Researcher: The target is an AKAP7 2'5' RNA ligase-like domain-containing protein from Clostridium grantii.

Target sequence: MGDIMNYYLVALIDENSYIKIQSLQKQLSDEYDLYDKLPMLHMTLEVIEDAELEKLIPSLHNIFKDTKKMKIKIKNGICFEPPFKSVNLKVENDENIKEFVYDVNHCLKSYNFKVRENVDDWDLHISLANTVFSKKEWLKNEFESACKYIMNLSYDIVPEITEIQLWKPINDDDEMVLFKQKLK

Starting minibinder, 68 residues: MKKTKEEEEELEERLKERFIKKILEYLEENGEDERAEEVYEKLKNRKLDSSTIIYYYEHSFDLDDLER

The predicted pose of the binder on its target:
């Protein structure tokens, strides 16, 4: 069994919404001393296993070349429990985003790429804080405080998805990006 | 800034060690010490790439799914 690299298909949001959400991300990072450089905010759409990039990238172009910008809704936080402890903004799984994620998943399957089997169970979110590339592990009580804080905030944010990117999972904003598609 | 193959392998090993430690601590905190020993034995020699580890840091954790 050899090593397998998964690629992440991610959605980026409009600049105005990005700045607003990043302010909260920075607040959490400063409070708990998590990051020297804030990770890029994104919503993961799909995970693609061990693909040949020379086949994957043209397929992504075909999927997204006529895709229009779309709005997503954020009304709540969502926290993922121990052992990994992350705090996130929950993306409401309304009909438009649900259909989009489903269609992307099935298009990639039709091109014979290995993608998620249970796409309907995905909790769509934008991560505000996790410890995958953080400077330190946050304590359980720090996580519980952060989770309580974000769950008690009032959200009414309608970001617009403006760009799709393909990432390899490394901590380098320039090198991680393998494909970009601005939406119409 | 580009990372060498050696730097990438060190990052993957560090991520794996942290990943396993967090799972074991969780199981032990819940009184599941015997399962923690079994999980450690299963995972210590298993090849876990960084993308699988990052997935679980960003989503709900399901130990049964991981052990499959």
């Amino acid at each position: 069994m050899g090593d397998i690299m998964n690629y992440y298909l991610v959605a980026l949001i409009d600049e105005n919404s990005y700045i607003k959400i990043q302010s909260l991300q920075k607040q959490l990072s400063d409070e708990y001393d998590l990051y020297d450089k804030l990770p890029m905010l994104h919503m993961t759409l799909e995970v693609i296993e061990d693909a040949e990039l020379e086949k994957l990238i043209p397929s992504l172009h075909n999927i997204f070349k006529d895709t229009k910008k779309m709005k997503i809704k954020i009304k709540n936080g969502i926290c993922f429990e121990p052992p990994f402890k992350s705090v996130n903004l929950k993306v409401e799984n309304d009909e438009n985003i649900k259909e989009f994620v489903y269609d992307v998943n099935h298009c990639l399957k039709s091109y014979n790429f290995k993608v998620r089997e249970n796409v309907d169970d995905w909790d769509l979110h934008i991560s505000l804080a996790n410890t995958v590339f953080s400077k330190k592990e946050w304590l359980k009580n720090e996580f519980e405080s952060a989770c309580k804080y974000i769950m008690n905030l009032s959200y009414d944010i309608v970001p617009e998805i403006t760009e799709i990117q393909l990432w390899k999972p490394i901590n380098d904003d320039d090198e991680m990006v393998l494909f970009k598609q601005k939406l119409k | 800034m580009k990372k060498t193959k050696e730097e990438e392998e060190e990052l993957e090993e560090r991520l794996k060690e942290r990943f396993i430690k967090k799972i074991l601590e969780y199981l032990e905190e819940n009184g599941e010490d015997e399962r923690a020993e079994e999980v450690y034995e299963k995972l210590k020699n298993r090849k876990l790439d960084s993308s699988t580890i990052i997935y679980y840091y960003e989503h709900s954790f399901d130990l049964d799914d991981l052990e499959r």

How does this design sit on the target?

Modeller: All structures and binding changes here are computed predictions, not measurements. The binder uses helices 1 and 3 and the following loop. Its F19, K22, I23, Y56, Y57 and F61 gather around target F84, while Y26 covers target P82 and P83. Binder S51 hydrogen-bonds to the target strand carrying N6 and Y8, and binder R18 and K22 form salt bridges with target E137.

Researcher: What does E8R/K22L do in helix 1?

Modeller: It is predicted to strengthen binding and becomes the template, the design that further substitutions build on. Previously without a steady partner, position 8 now forms a salt bridge with target E175. L22 stays against target F84 but gives up lysine's bonds to P83 and E137. Removing a positive charge near target K85 may help, though neither substitution can be credited separately.

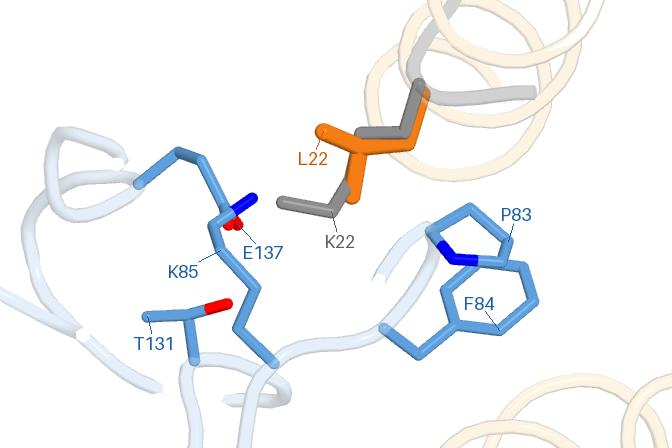
Binder K22L, with the old side chain gray, the new one orange, and target P83, F84, K85 and E137 blue. Each close-up shows one of several predicted models, with close polar atoms joined by dashes; the text counts only contacts that most of the models share.

Researcher: And R18K/Y26W, in the same helix?

Modeller: Predicted binding is about the same, so the template stays. K18 keeps arginine's hydrogen bond to the target T131 backbone and trades contacts with S134 and K136 for a salt bridge to E137. W26 covers the same target prolines as tyrosine.

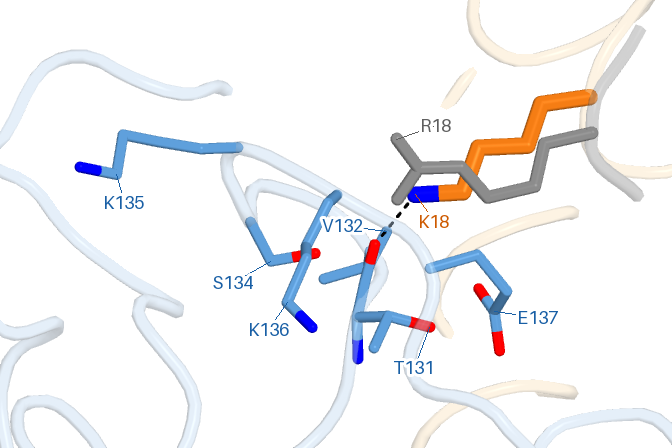
Binder R18K beside target T131, S134, K136 and E137.

Researcher: What about E12F/K47Y?

Modeller: The modelled interaction gets much weaker, and the pair is dropped. E12 in helix 1 has no steady partner, but loop residue K47 pairs with target D3, a salt bridge tyrosine cannot make. The variant cannot be placed reliably, so the cause is uncertain.

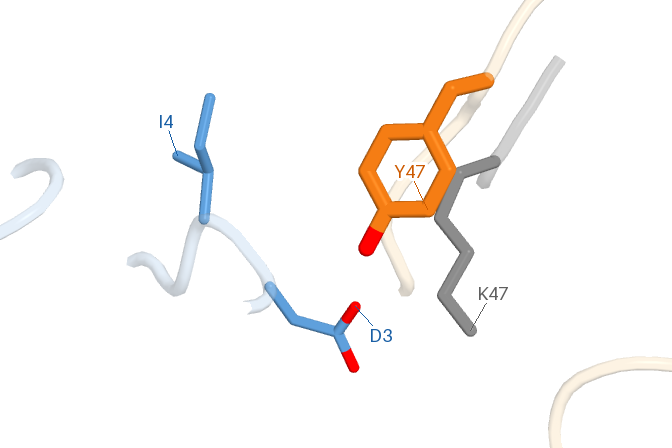
Binder K47Y near target D3 and I4.

Researcher: How does R18K fare alone?

Modeller: It is computed to be unfavorable and is not adopted. Lysine holds the target T131 backbone but loses S134 and K136, this time without gaining E137. Binder K47 also loses its salt bridge to target D3.

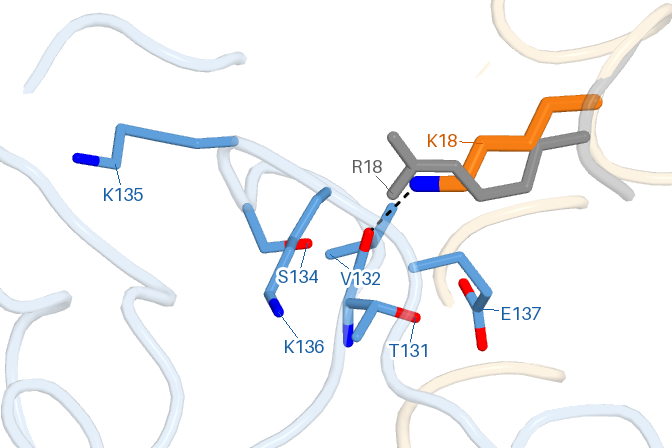
Binder R18K with target T131, S134 and K136.

Researcher: What happens with S50Y/S51G, at the start of helix 3?

Modeller: This pair is predicted to weaken binding, so both serines stay. Y50 rests against target P169 and I170 but lacks serine's hydrogen bond to the P169 backbone. G51 retains the backbone bond to target Y8 while losing N6 and P169. Small hydroxyl side chains seem suited to this exposed target backbone.

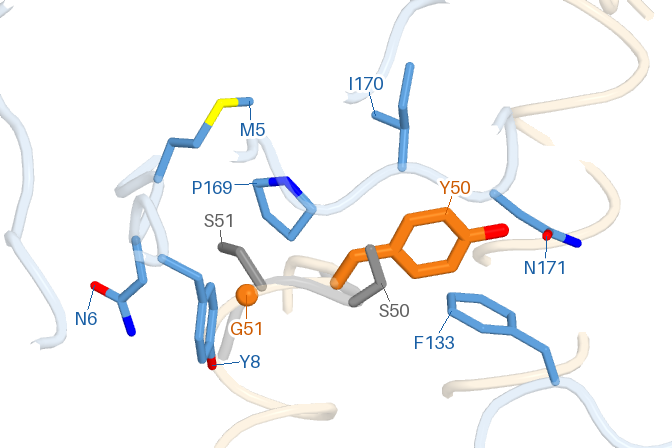
Binder S50Y/S51G among target N6, Y8, P169 and I170.

Researcher: Back in helix 1, what of L22F?

Modeller: It is computed to be strongly unfavorable, and leucine remains. L22 fits against target F84 and E137, whereas phenylalanine leaves the binder without a dependable placement. Both are hydrophobic, so the larger, rigid ring probably fits poorly.

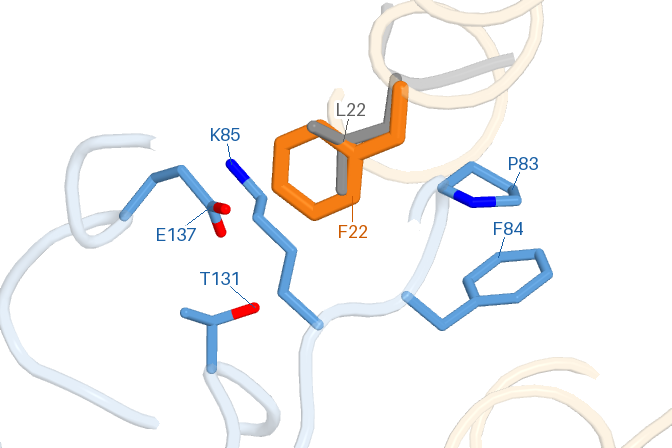
Binder L22F beside target P83, F84 and E137.

Researcher: How about S51W/Y56E in helix 3?

Modeller: The modelled interaction becomes far weaker, and neither is kept. No clear bound arrangement emerges. Tryptophan may crowd the target strand at N6 and Y8, where serine sits close, while glutamate puts a charge where Y56 meets target F84.

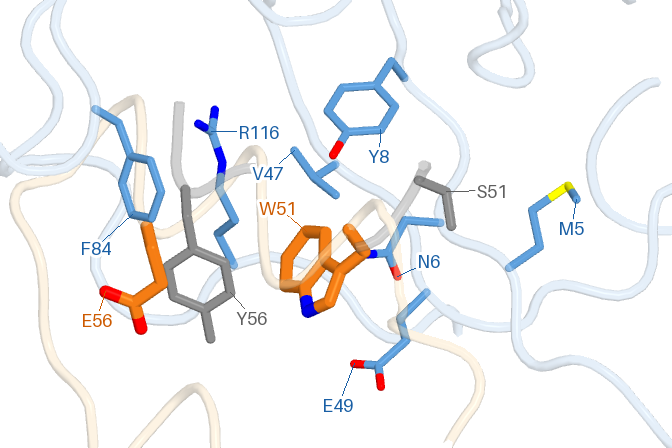
Binder S51W/Y56E laid onto the template's pose, with target N6, Y8 and F84.

Researcher: And S51F/Y57N?

Modeller: That is predicted to weaken binding greatly, leaving the template unchanged. The binder's position is uncertain, but phenylalanine could obstruct the close approach to target N6. Asparagine also lacks the broad ring that Y57 lays against target F84, T131 and V132.

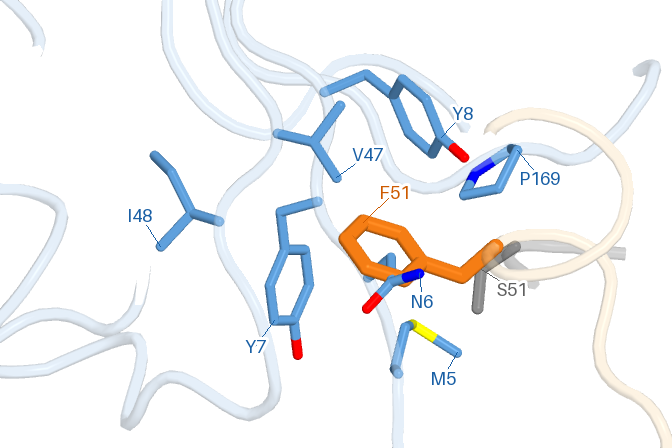
Binder S51F overlaid on the template's pose, near target N6, Y8 and P169.

Researcher: What does the round with L22N/Y57R give?

Modeller: A much weaker modelled interaction, so it is discarded. Both original residues touch target F84, from helices 1 and 3. Polar and charged replacements plausibly spoil that hydrophobic enclosure, although there is no trustworthy structure to confirm it.

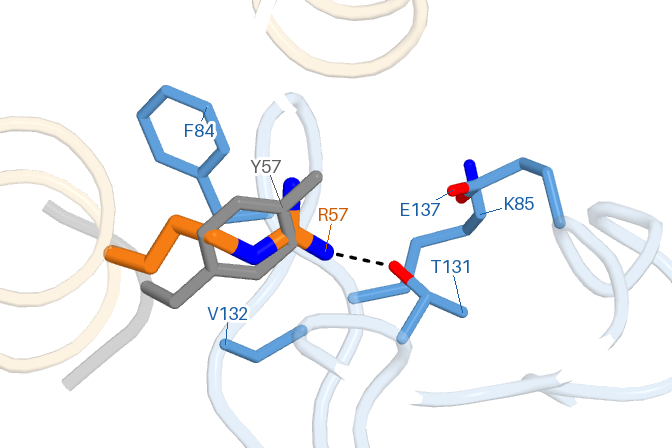
Binder Y57R near target F84, K85, T131 and V132.

Researcher: What does Y26W do by itself?

Modeller: It is computed to be roughly neutral, and tyrosine stays. Either ring lies against target P82 and P83. Prolines pair well with aromatic faces, and the larger ring apparently adds little.

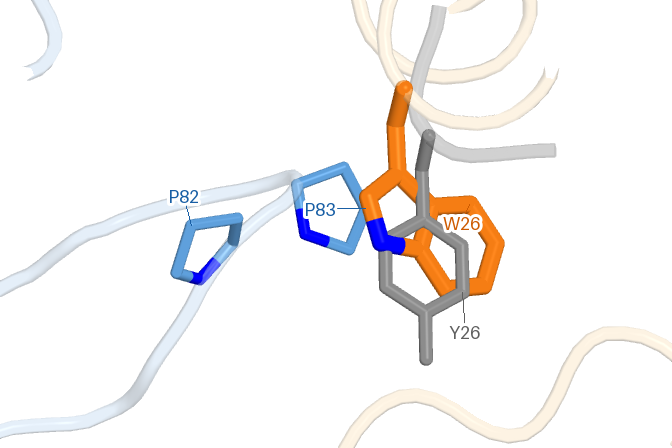
Binder Y26W beside target P82 and P83.

Researcher: And Y56K/Y57W, neighbors in helix 3?

Modeller: Together they are predicted to weaken binding and are set aside. Both tyrosines contact target F84, but the variant's contacts are uncertain. Lysine removes an aromatic face, and tryptophan may be too bulky beside target T131 and V132.

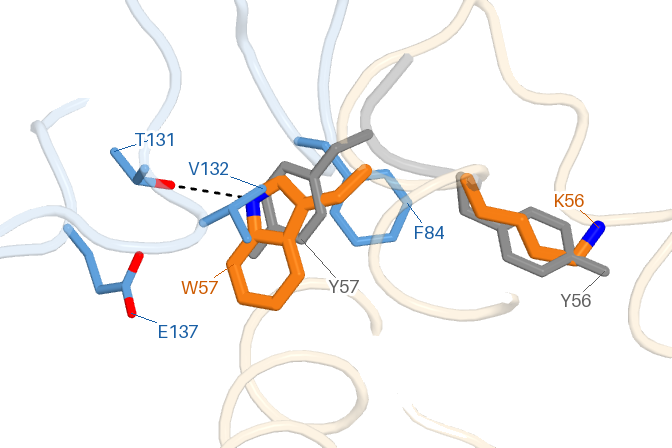
Binder Y56K/Y57W with target F84, T131 and V132.

Researcher: What about S50L/Y56M?

Modeller: This pair is computed to be highly unfavorable and is not retained. Leucine cannot reproduce serine's hydrogen bond to target P169, and methionine replaces a flat ring beside target F84 with a flexible chain. Either could matter, since the binding geometry is unresolved.

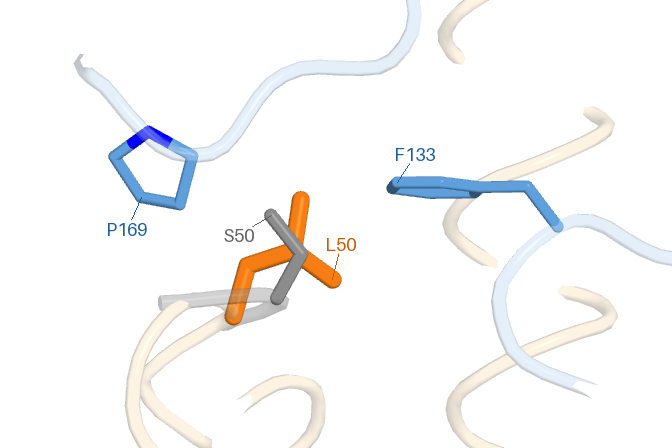
Binder S50L near target F133 and P169.

Researcher: How does R18N compare with the template?

Modeller: The modelled interaction is essentially unchanged, so the template stands. Asparagine hydrogen-bonds to target E137 in place of arginine's contacts with T131, S134 and K136. Binder K47 loses its bridge to target D3 here too, so that loss alone seems insufficient to explain the result for R18K.

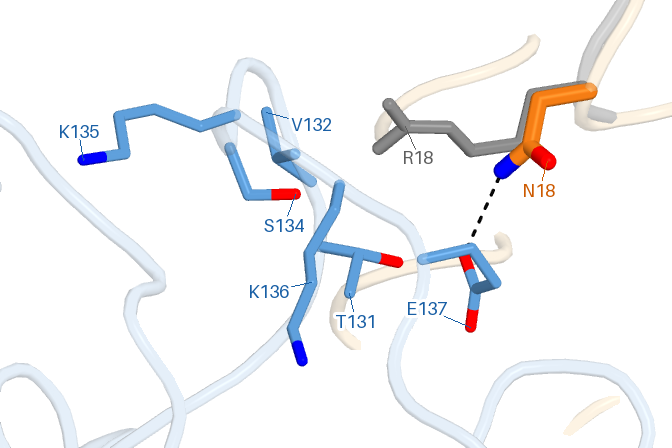
Binder R18N beside target T131, S134, K136 and E137.

Researcher: What comes of R18K/S60P?

Modeller: The modelled interaction gets stronger, and both enter the template. K18 bonds to the target T131 backbone and pairs with E137. In the loop after helix 3, P60 meets target F80, where serine had no steady contact. Because R18K alone is unfavorable, proline appears to make the difference, perhaps by setting its ring against the aromatic face.

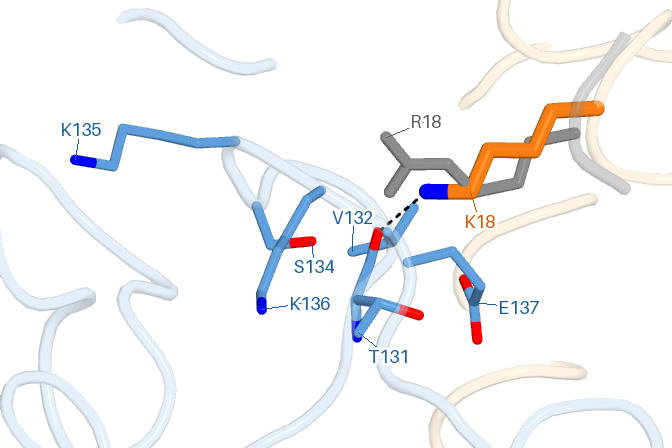
Binder R18K with target T131, S134 and E137.

Researcher: And T52I in helix 3?

Modeller: It is computed to be favorable and is carried forward. Threonine only grazes target N6, and isoleucine lightly brushes both I4 and N6. Elsewhere, binder Y55 and H59 shift from target W122 to R116, and binder K3 gains a hydrogen bond to the target N171 backbone. A hydrophobic neighbor may suit I4, but such light contact does not fully explain the gain.

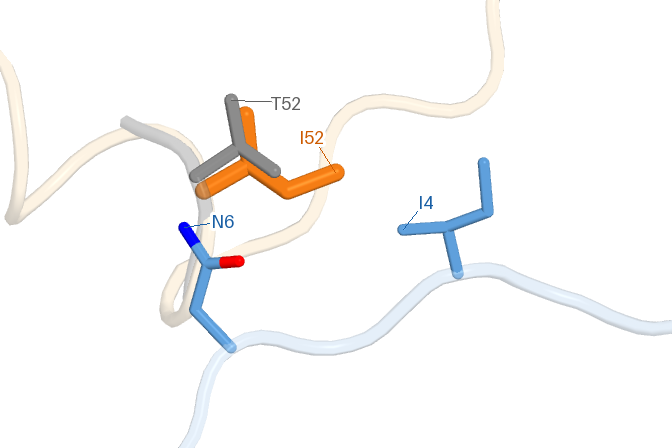
Binder T52I near target I4 and N6.

Researcher: What is the effect of D49N/I54A?

Modeller: The pair is predicted to strengthen binding and joins the template. Loop residue D49 only skims target I4 and M5, whereas N49 hydrogen-bonds to the I4 backbone. In helix 3, A54 keeps target Y8 and P169 but releases V132 and F133, and binder E58 now reaches target Y8 and T44. The neutral amide may suit the neighborhood of target D3, or alanine may let the helix settle; their shares are unknown.

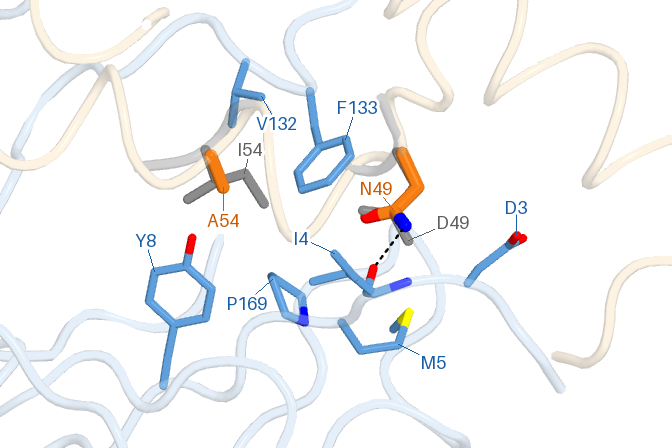
Binder D49N/I54A among target D3, I4, Y8, V132, F133 and P169.

Researcher: How does L22F/Y55V do on that template?

Modeller: The modelled interaction gets far weaker, so neither is adopted. Y55 in helix 3 lies against target V47 and R116, with a backbone bond to Y8. Valine has less reach, but the variant has no reliable placement. L22F was already very unfavorable alone, so valine's effect cannot be judged.

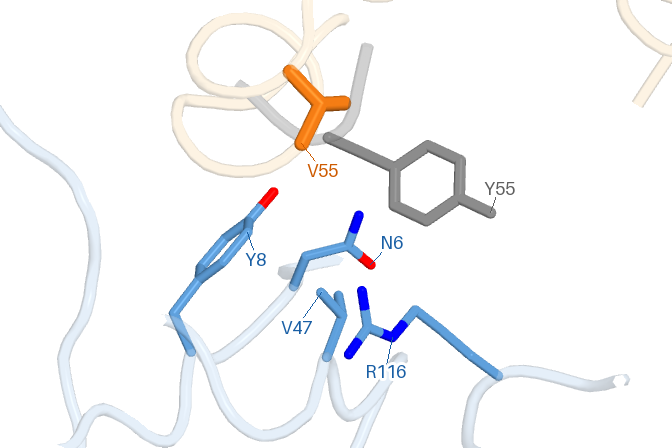
Binder Y55V laid onto the template's pose, with target Y8, V47 and R116.

Researcher: And Y57F?

Modeller: It is computed to be unfavorable, and tyrosine is retained. Phenylalanine preserves contact with target F84, T131 and V132 but loses N130. Farther away, binder S51 loses its backbone bond to target N6. The hydroxyl seems to help seat helix 3, although no hydrogen bond from it is evident.

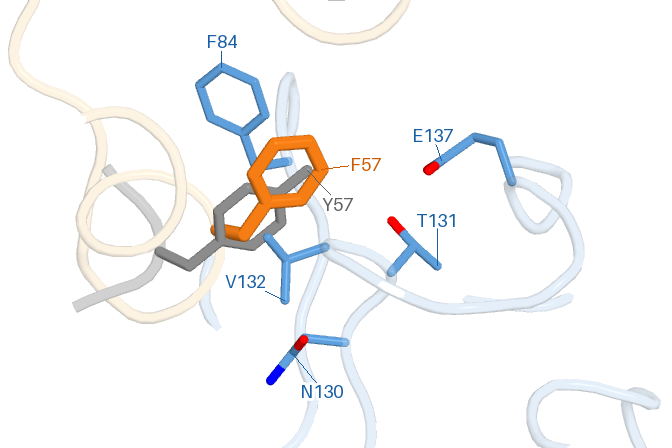
Binder Y57F beside target F84, N130, T131 and V132.

Researcher: Which design is best overall?

Modeller: The one carrying E8R/R18K/K22L/D49N/T52I/I54A/S60P. Its predicted binding is far stronger than the starting design's, and its interface is modelled with confidence.

Final sequence: MKKTKEEREELEERLKEKFIKLILEYLEENGEDERAEEVYEKLKNRKLNSSIIAYYYEHPFDLDDLER

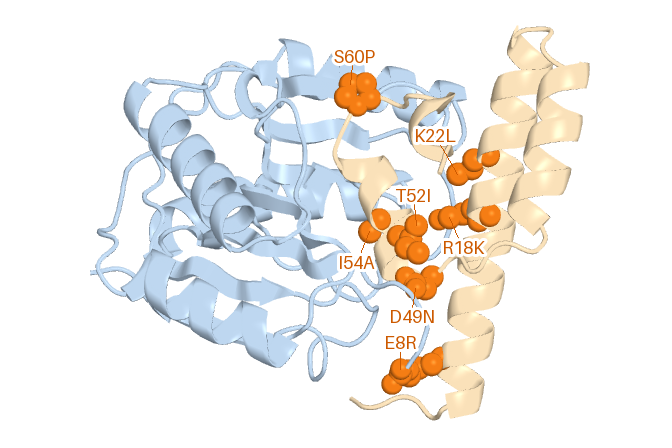
The whole final complex, with the target pale blue, the binder pale orange, and side chains that differ from the start as orange spheres.

Researcher: So what does this target want from a binder?

Modeller: The predictions favor a hydrophobic enclosure around target F84, built from binder F19, L22, I23, Y56, Y57 and F61. Leucine is preferred over phenylalanine at 22, and tyrosine over phenylalanine at 57. Nearby, either tyrosine or tryptophan at binder position 26 covers the target prolines, and proline at 60 suits target F80.

They also favor a close approach to target I4, N6, Y8 and P169, using small hydrogen-bonding residues at binder positions 49 to 51 and isoleucine at 52. Alanine at 54 is supported only together with N49. Around the edge, binder R8, K18 and K47 complement target E175, E137 and D3, although position 18 also tolerates asparagine.

The predictions argue against phenylalanine at binder position 22 and against removing the Y57 hydroxyl. With less certainty, because those substitutions come in pairs, they also discourage bulky residues at 50 and 51 and charged or small polar replacements for the tyrosines around target F84.